# Fitting a Nanobody to the Strands and Loops of RimP

The target is ribosome maturation factor RimP from a member of the Planctomycetota, a protein that helps assemble the small ribosomal subunit. The binder is a nanobody, covering a surface built mainly from neighbouring strands and bordered by loops. The structures and rankings here are all computed, not measured, and any of them may be mistaken.

Target sequence: MSLRNDLEQELKRLIGTHSPTSVTVSDAGGLQLRIDFTAVDSMSCSFDQIELFVPSLQNAAFDALKKWAENLSQRIKYLLENIGPLEYDPSGGQVLIRSTPPDQLPDGTQYYEIVLSSQSGGNFSLRRYQSVKGQPGRNPVEITVTHEVLLKLADDLVDTVP

Starting nanobody: QVQLVESGGGSVQPGGSLRLSCVVSGYTYSISYMGWFRQVPGKGLEWVSGINLNSGSTYYADSVKGRFTISQDNAKNTVYLQMNSLKPEDTAMYYCAAASGFTTFPSAIDYWGKGTQVTVSS

Predicted complex (target, then binder):
Amino acid sequence: MSLRNDLEQELKRLIGTHSPTSVTVSDAGGLQLRIDFTAVDSMSCSFDQIELFVPSLQNAAFDALKKWAENLSQRIKYLLENIGPLEYDPSGGQVLIRSTPPDQLPDGTQYYEIVLSSQSGGNFSLRRYQSVKGQPGRNPVEITVTHEVLLKLADDLVDTVP
Amino acid sequence: QVQLVESGGGSVQPGGSLRLSCVVSGYTYSISYMGWFRQVPGKGLEWVSGINLNSGSTYYADSVKGRFTISQDNAKNTVYLQMNSLKPEDTAMYYCAAASGFTTFPSAIDYWGKGTQVTVSS
Repeated sequence: MSLRNDLEQELKRLIGTHSPTSVTVSDAGGLQLRIDFTAVDSMSCSFDQIELFVPSLQNAAFDALKKWAENLSQRIKYLLENIGPLEYDPSGGQVLIRSTPPDQLPDGTQYYEIVLSSQSGGNFSLRRYQSVKGQPGRNPVEITVTHEVLLKLADDLVDTVP
Repeated sequence: QVQLVESGGGSVQPGGSLRLSCVVSGYTYSISYMGWFRQVPGKGLEWVSGINLNSGSTYYADSVKGRFTISQDNAKNTVYLQMNSLKPEDTAMYYCAAASGFTTFPSAIDYWGKGTQVTVSS
């Protein structure tokens, strides 16, 4: 059974939710997609993060993560910001992907951040952050997309897994 | 607001041990990962170790694997770094770090401590 179909059913079930609700959907291959929703309505959904667990990538060679980062950066066009690899850590088994450039706001910037990892936990994570001018650090912000965009993202994640 | 306070730094001879502590106040549910970074003068930040606060999974840089142990005490909102078999190259300012998920990148850390100095010399 496809992750897309299961996620679509969860979205329908969650319409009207306005409080934090985490959902995990899985496929027969052991892929697990977790989404930490904050709200779901009939047209759109908001969430804090998306994680994908990919059992075959635990302790995988770094080249697999590099290829995945390239594929995702080419595939994911529907978030209205270009994304691309920013930093590589072969010894830590991670690749950092960010909006290039960040979205400019009156008081700072916002950007998507993807981390790919060969460690346990989330092998893929997507979050959005805000940096406020004149303040150190950054704050997580929720992501809001249509149901169709979220379903397309799920398909692209599954189709690009190395 | 989240604050991270490190302690336990100091001077030690090669082969010695130190235990660093990081106390978290103002904790939020968005923090699920804590770790340690270090900085040698004239160099960038280097990831050392981390722990997933929910699962207890631990992570180590190759340069410290087998010598350092990270652990948590949830009752005290504290993360520890036990550093054994210390070498002169471990000399650095050590920073506690917190984020919403595992990362080895300084730029992906949400909250930083002020740092505690570790010096390993004869």

The target's strands present a mixed surface: Leu86, Val95 and Leu96 are greasy, Glu87 and Asp89 are negative, and Arg98 and Arg127 are positive. The bordering loops add Gln119, Ser120, Arg138 and Pro140. In the starting model, the binder's CDR3 does most of the work. Its Phe105 lies across the strands, Thr104 bonds to Asp89 and Gln94, and Asp110 forms a salt bridge with Arg138. Tyr59 in CDR2 reaches Gln119 and Ser120.

Each step changes the current lead, which is replaced only when a variant ranks better.

## CDR3 over the central strands

The first step takes threonine 104 to tyrosine. This CDR3 threonine hydrogen-bonds to the target's Asp89 and Gln94, pairs with Gln94 through its backbone as well, and rests against that glutamine.

The variant ranks far worse, so the starting design stays the current lead. The model finds no reliable placement for Tyr104. Tyrosine is much larger than threonine, and probably does not fit where the smaller side chain sat.

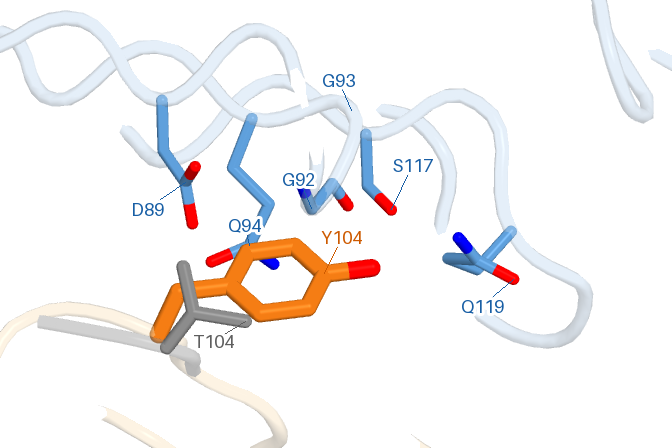
Threonine 104 to tyrosine, laid onto the earlier pose near the target's Asp89, Gln94 and Gln119, with the old side chain gray, the new one orange and target residues blue. The close-ups each come from a single predicted structure, whose polar contacts are dashed; a bond that most other predictions lack is treated as absent in the text.

The next substitution is serine 107 to arginine, also in CDR3. The serine's one listed contact is a hydrogen bond from its backbone to the target's Arg98.

This variant is expected to be a stronger binder and becomes the current lead. The backbone bond survives, while the new side chain lies against Glu87 and Leu96 and forms a salt bridge with Glu87. The likely gain is the pairing of opposite charges.

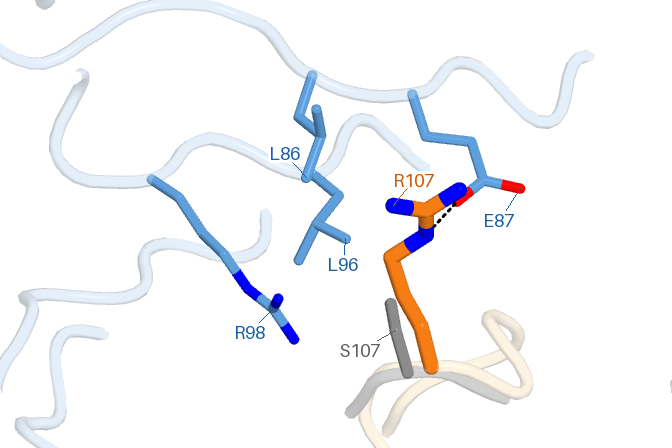
Serine 107 to arginine, beside the target's Glu87, Leu96 and Arg98.

Now phenylalanine 105 becomes aspartate. The phenylalanine has the broadest contact in CDR3, touching the target's Glu87, Tyr88, Asp89, Gln94, Val95 and Leu96.

The result ranks far worse, and the lead is unchanged. Asp105 has no dependable modelled position. A small negative side chain is presumably a poor substitute for a greasy ring, especially near the acidic Glu87 and Asp89.

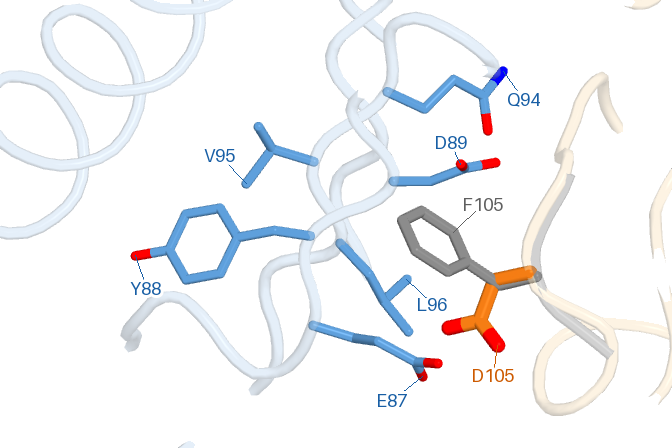
Phenylalanine 105 to aspartate, laid onto the earlier pose among the target's Glu87, Asp89, Val95 and Leu96.

Threonine 103 to glutamine follows. In the current lead this threonine makes only marginal contact with the target's Gln94.

Even so, the variant is predicted to be a far weaker binder, and it is set aside. Gln103 is not placed with any confidence. The contacts do not explain so large a fall; the longer side chain may simply disturb the loop.

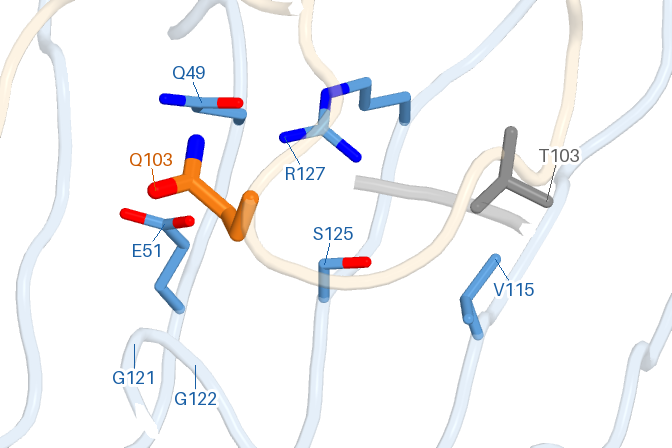
Threonine 103 to glutamine, laid onto the earlier pose, with the target's Gln49, Glu51 and Arg127 among the residues drawn.

Position 105 returns with a milder substitution, phenylalanine to leucine, which keeps the side chain greasy but removes the ring.

It too ranks far worse, and Phe105 stays. Leu105 still touches Glu87, Gln94 and Leu96, but loses Tyr88, Asp89 and Val95. Thr103 gains a hydrogen bond to Gln94, evidently too little to compensate. The smaller, non-aromatic side chain probably covers too little of the surface.

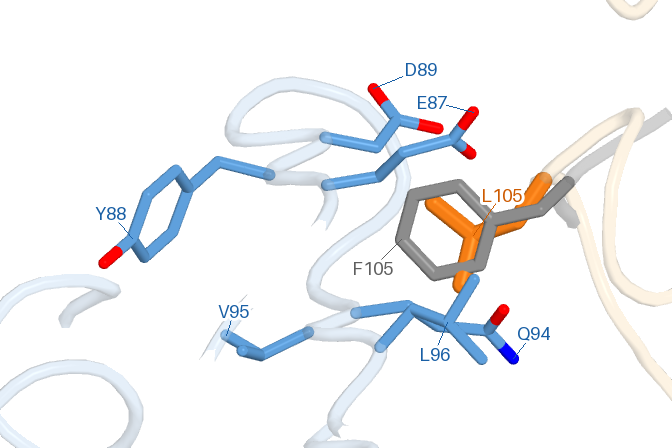
Phenylalanine 105 to leucine, over the target's Glu87, Gln94 and Leu96.

## CDR1 and CDR2 at the bordering loops

This step makes two substitutions: serine 30 to alanine in CDR1 and tyrosine 59 to methionine in CDR2. The serine sits against the target's Pro140, and the tyrosine against Gln119.

The pair is expected to be a weaker binder, and the lead stands. Ala30 has no lasting contact, and Met59 only grazes Gln119 and Ser120. Elsewhere, Arg107 now lies near the like-charged Arg98. Lost contact at both sites is a plausible cause, but the two effects cannot be separated.

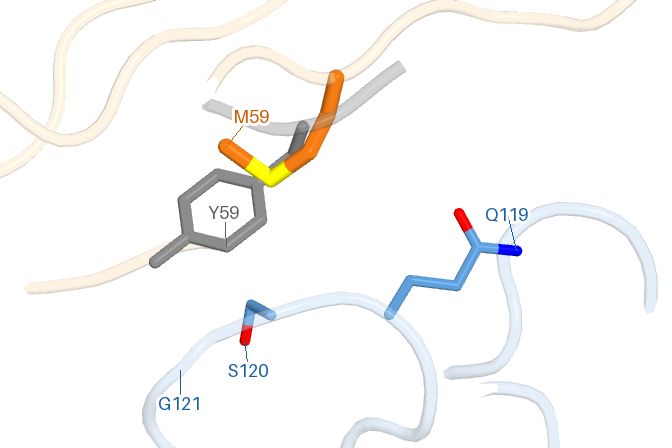
Tyrosine 59 to methionine, near the target's Gln119 and Ser120.

Serine 30 is then changed alone, to leucine, a larger and wholly greasy side chain facing the same Pro140.

The variant ranks far worse and is not kept. The model gives Leu30 no trustworthy position. Leucine cannot hydrogen-bond through its side chain as serine can, but the serine's modest contact does not account for the size of the drop.

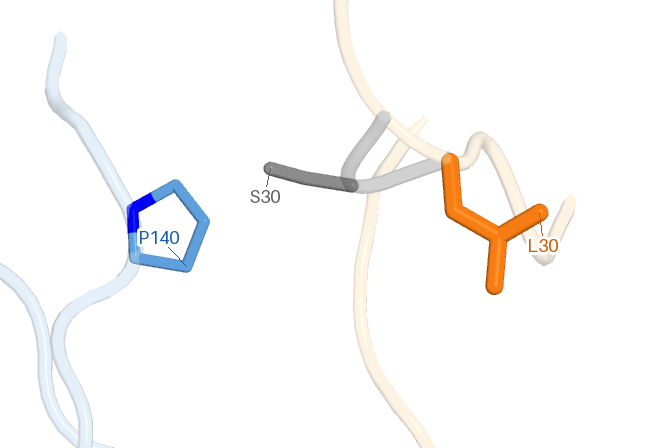
Serine 30 to leucine, laid onto the earlier pose beside the target's Pro140.

Another double step combines tyrosine 59 to asparagine with threonine 103 to serine. Tyr59 still rests on Gln119, and Thr103 still lies at the edge of Gln94.

Together they rank far worse, leaving the lead as it was. Neither new residue is placed reliably. Asparagine lacks the tyrosine's aromatic ring, which may matter, though the serine could share the blame.

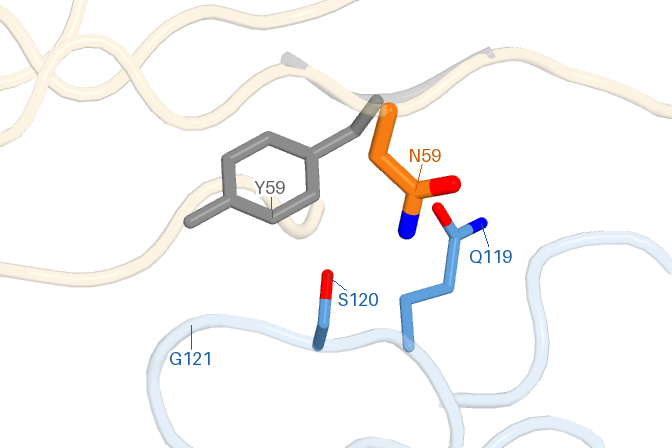
Tyrosine 59 to asparagine, laid onto the earlier pose near the target's Gln119 and Ser120.

## CDR3 beside Glu87, Arg98 and Arg127

Here serine 30 to arginine is joined to arginine 107 to aspartate. The serine touches Pro140; Arg107 holds its salt bridge with Glu87, leans on Leu96 and bonds to Arg98 through its backbone.

The combination is predicted to bind far more weakly and is dropped. Neither side chain has a settled pose. Aspartate would set a negative charge near the negative Glu87, a likely problem, but this step alone cannot say which substitution does the damage.

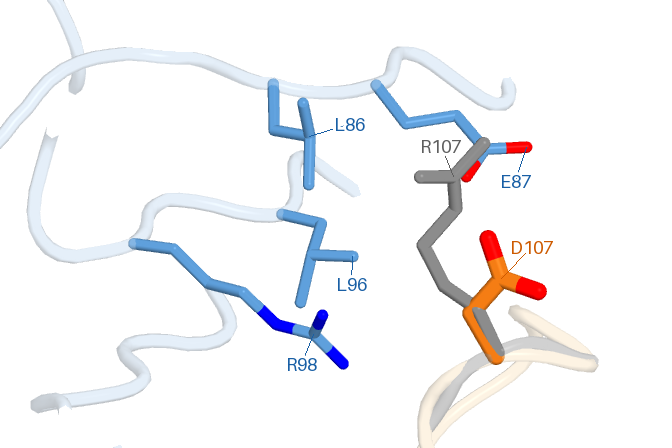
Arginine 107 to aspartate, laid onto the earlier pose near the target's Glu87, Leu96 and Arg98.

The next step tests arginine 107 to aspartate by itself, with serine 30 left in place.

Again the variant ranks far worse, and Arg107 remains. Asp107 has no confident placement. The aspartate is therefore enough to cause a large predicted loss, consistent with swapping attraction to Glu87 for repulsion. What arginine 30 contributes is still unknown.

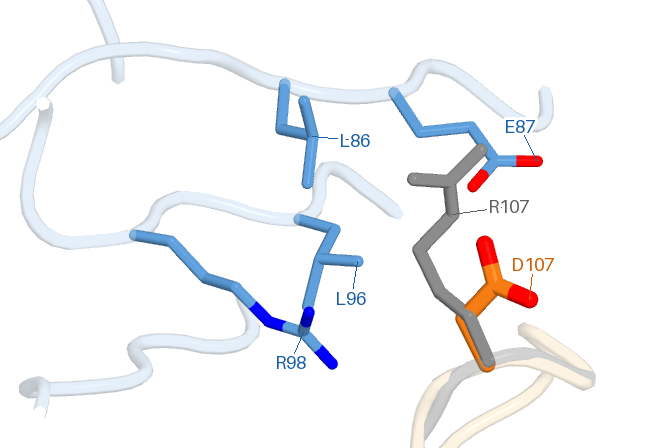
Arginine 107 to aspartate alone, laid onto the earlier pose near the target's Glu87 and Arg98.

Glycine 101 to asparagine comes next. This CDR3 glycine has only a glancing contact with the target's Arg127.

The outcome is far worse, and the glycine is retained. Asn101 cannot be placed with confidence. Glycine has no side chain and allows unusual backbone shapes, so asparagine may strain the loop or crowd it.

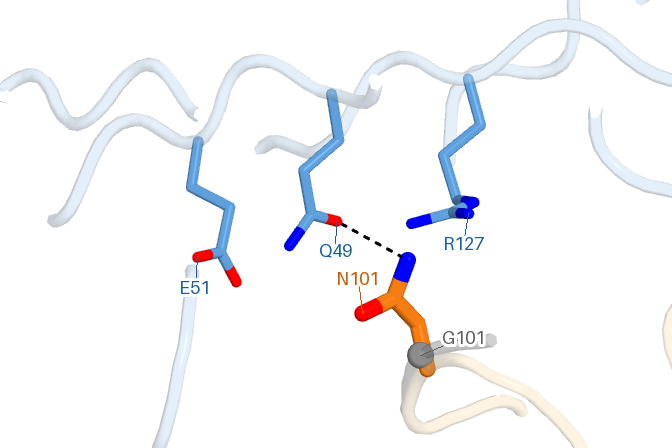
Glycine 101 to asparagine, near the target's Gln49, Glu51 and Arg127.

Position 107 is now tried with asparagine, which is polar like arginine but shorter and uncharged.

This also ranks far worse, and the lead does not change. No reliable pose emerges for Asn107. Without a positive charge it cannot form the salt bridge with Glu87, which is the likeliest reason.

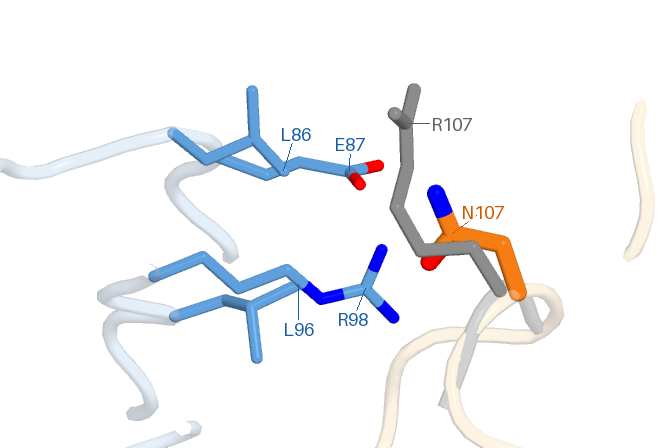
Arginine 107 to asparagine, laid onto the earlier pose near the target's Glu87, Leu96 and Arg98.

## CDR3 at Arg138

Aspartate 110 to asparagine replaces a charged side chain with a neutral one of similar size. The aspartate forms a salt bridge with the target's Arg138.

The variant ranks better and becomes the current lead. Asn110 gives up the salt bridge but rests on Arg138, hydrogen-bonds to it, and also pairs with it backbone to backbone. Thr103 gains a hydrogen bond to Gln94. Perhaps these bonds outweigh the lost charge pairing, though the contacts alone do not prove it.

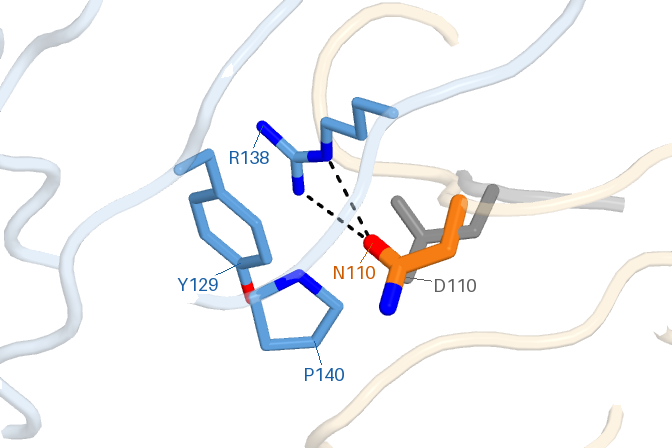
Aspartate 110 to asparagine, at the target's Arg138.

A double step follows from this lead: arginine 107 to leucine and asparagine 110 to glutamine. Arg107 now touches Leu86, Glu87, Leu96 and Arg98 and keeps its salt bridge, while Asn110 holds Arg138 as just described.

The pair is expected to be a far weaker binder, so both original residues stay. Neither replacement is confidently posed. Leucine cannot pair with Glu87, a probable cost, but glutamine's share is unresolved.

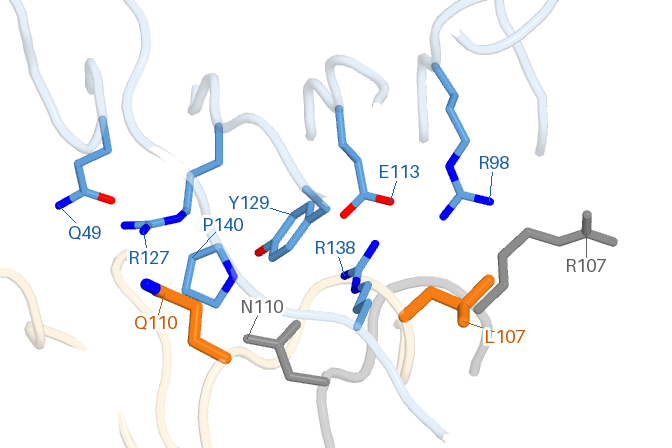
Arginine 107 to leucine and asparagine 110 to glutamine, with the target's Arg98 and Arg138 among the residues drawn.

Isoleucine 109 to leucine is a subtle change, moving a branch in a greasy side chain of equal size. The isoleucine scarcely meets Arg138.

The variant ranks worse, and the isoleucine is kept. Leu109 meets Arg138 just as slightly, but Ser100 loses its hydrogen bond to Tyr129 and Asn110 its backbone pairing with Arg138. The altered shape may shift the loop indirectly.

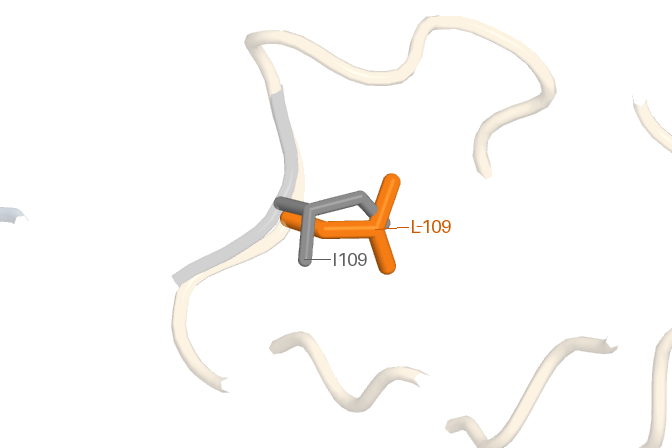
Isoleucine 109 to leucine, with no target residue close enough to be drawn.

## CDR1 and CDR2 beside Asp48 and Ser120

This step combines serine 30 to arginine with tyrosine 59 to tryptophan. As before, the serine sits against Pro140 and the tyrosine against Gln119.

Together they rank better, and both are carried forward. Arg30 lies against Asp48 and Pro140, forms a salt bridge with Asp48 and hydrogen-bonds to the backbone of Pro140. Trp59 covers Gln119 and Ser120 and hydrogen-bonds to Ser120, including its backbone. Ser100 loses its backbone bond to Arg127. The new charge pairing and larger aromatic surface plausibly help, but their shares cannot be divided.

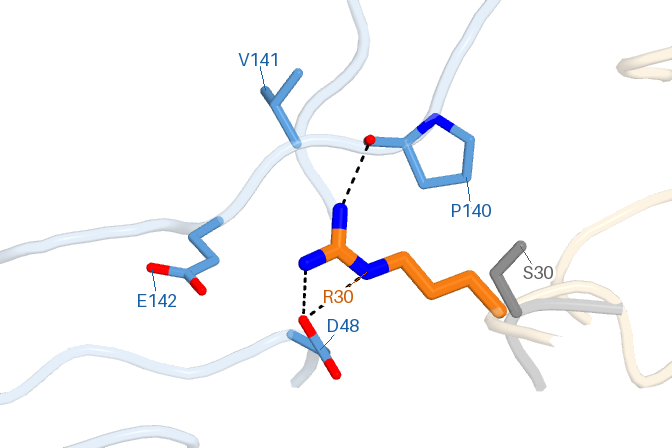
Serine 30 to arginine, near the target's Asp48 and Pro140.

This last lead is the best design overall. It carries arginine 30, tryptophan 59, arginine 107 and asparagine 110, is predicted to rank far better than the start, and has a confidently modelled interface.

Final nanobody: QVQLVESGGGSVQPGGSLRLSCVVSGYTYRISYMGWFRQVPGKGLEWVSGINLNSGSTWYADSVKGRFTISQDNAKNTVYLQMNSLKPEDTAMYYCAAASGFTTFPRAINYWGKGTQVTVSS

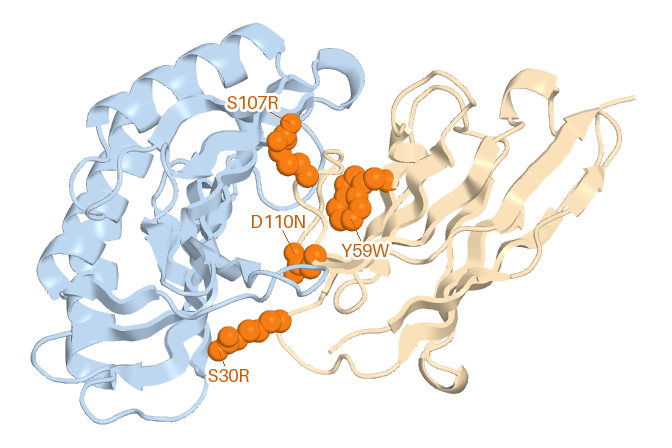
The whole final complex, with the target pale blue, the binder pale orange and the side chains that differ from the start shown as orange spheres.

## What this target wants from a binder

The predictions favor a CDR3 anchored by an aromatic side chain at 105, since both leucine and aspartate there rank far worse than phenylalanine. Position 107 favors a positive charge facing Glu87: arginine improves on serine, while aspartate and asparagine each fail alone. Leucine there fails too, but only alongside another substitution.

At 110, facing Arg138, asparagine ranks above aspartate; glutamine was tried only in a losing pair, so its own effect is uncertain. At 59, a broad aromatic side chain over Gln119 and Ser120 looks favorable, and at 30 an arginine able to reach Asp48. Both of those lessons rest on paired substitutions. Arginine 30 also appears in a losing pair, but there aspartate 107 is damaging by itself.

Caution is advised at 101, 103, 104 and 109. Light contact with the target does not make a position free to change: the substitutions tried alone at these sites all rank worse, most of them far worse. The predictions favor keeping glycine 101, threonine 103, threonine 104 and isoleucine 109, and avoiding negative charge near Glu87.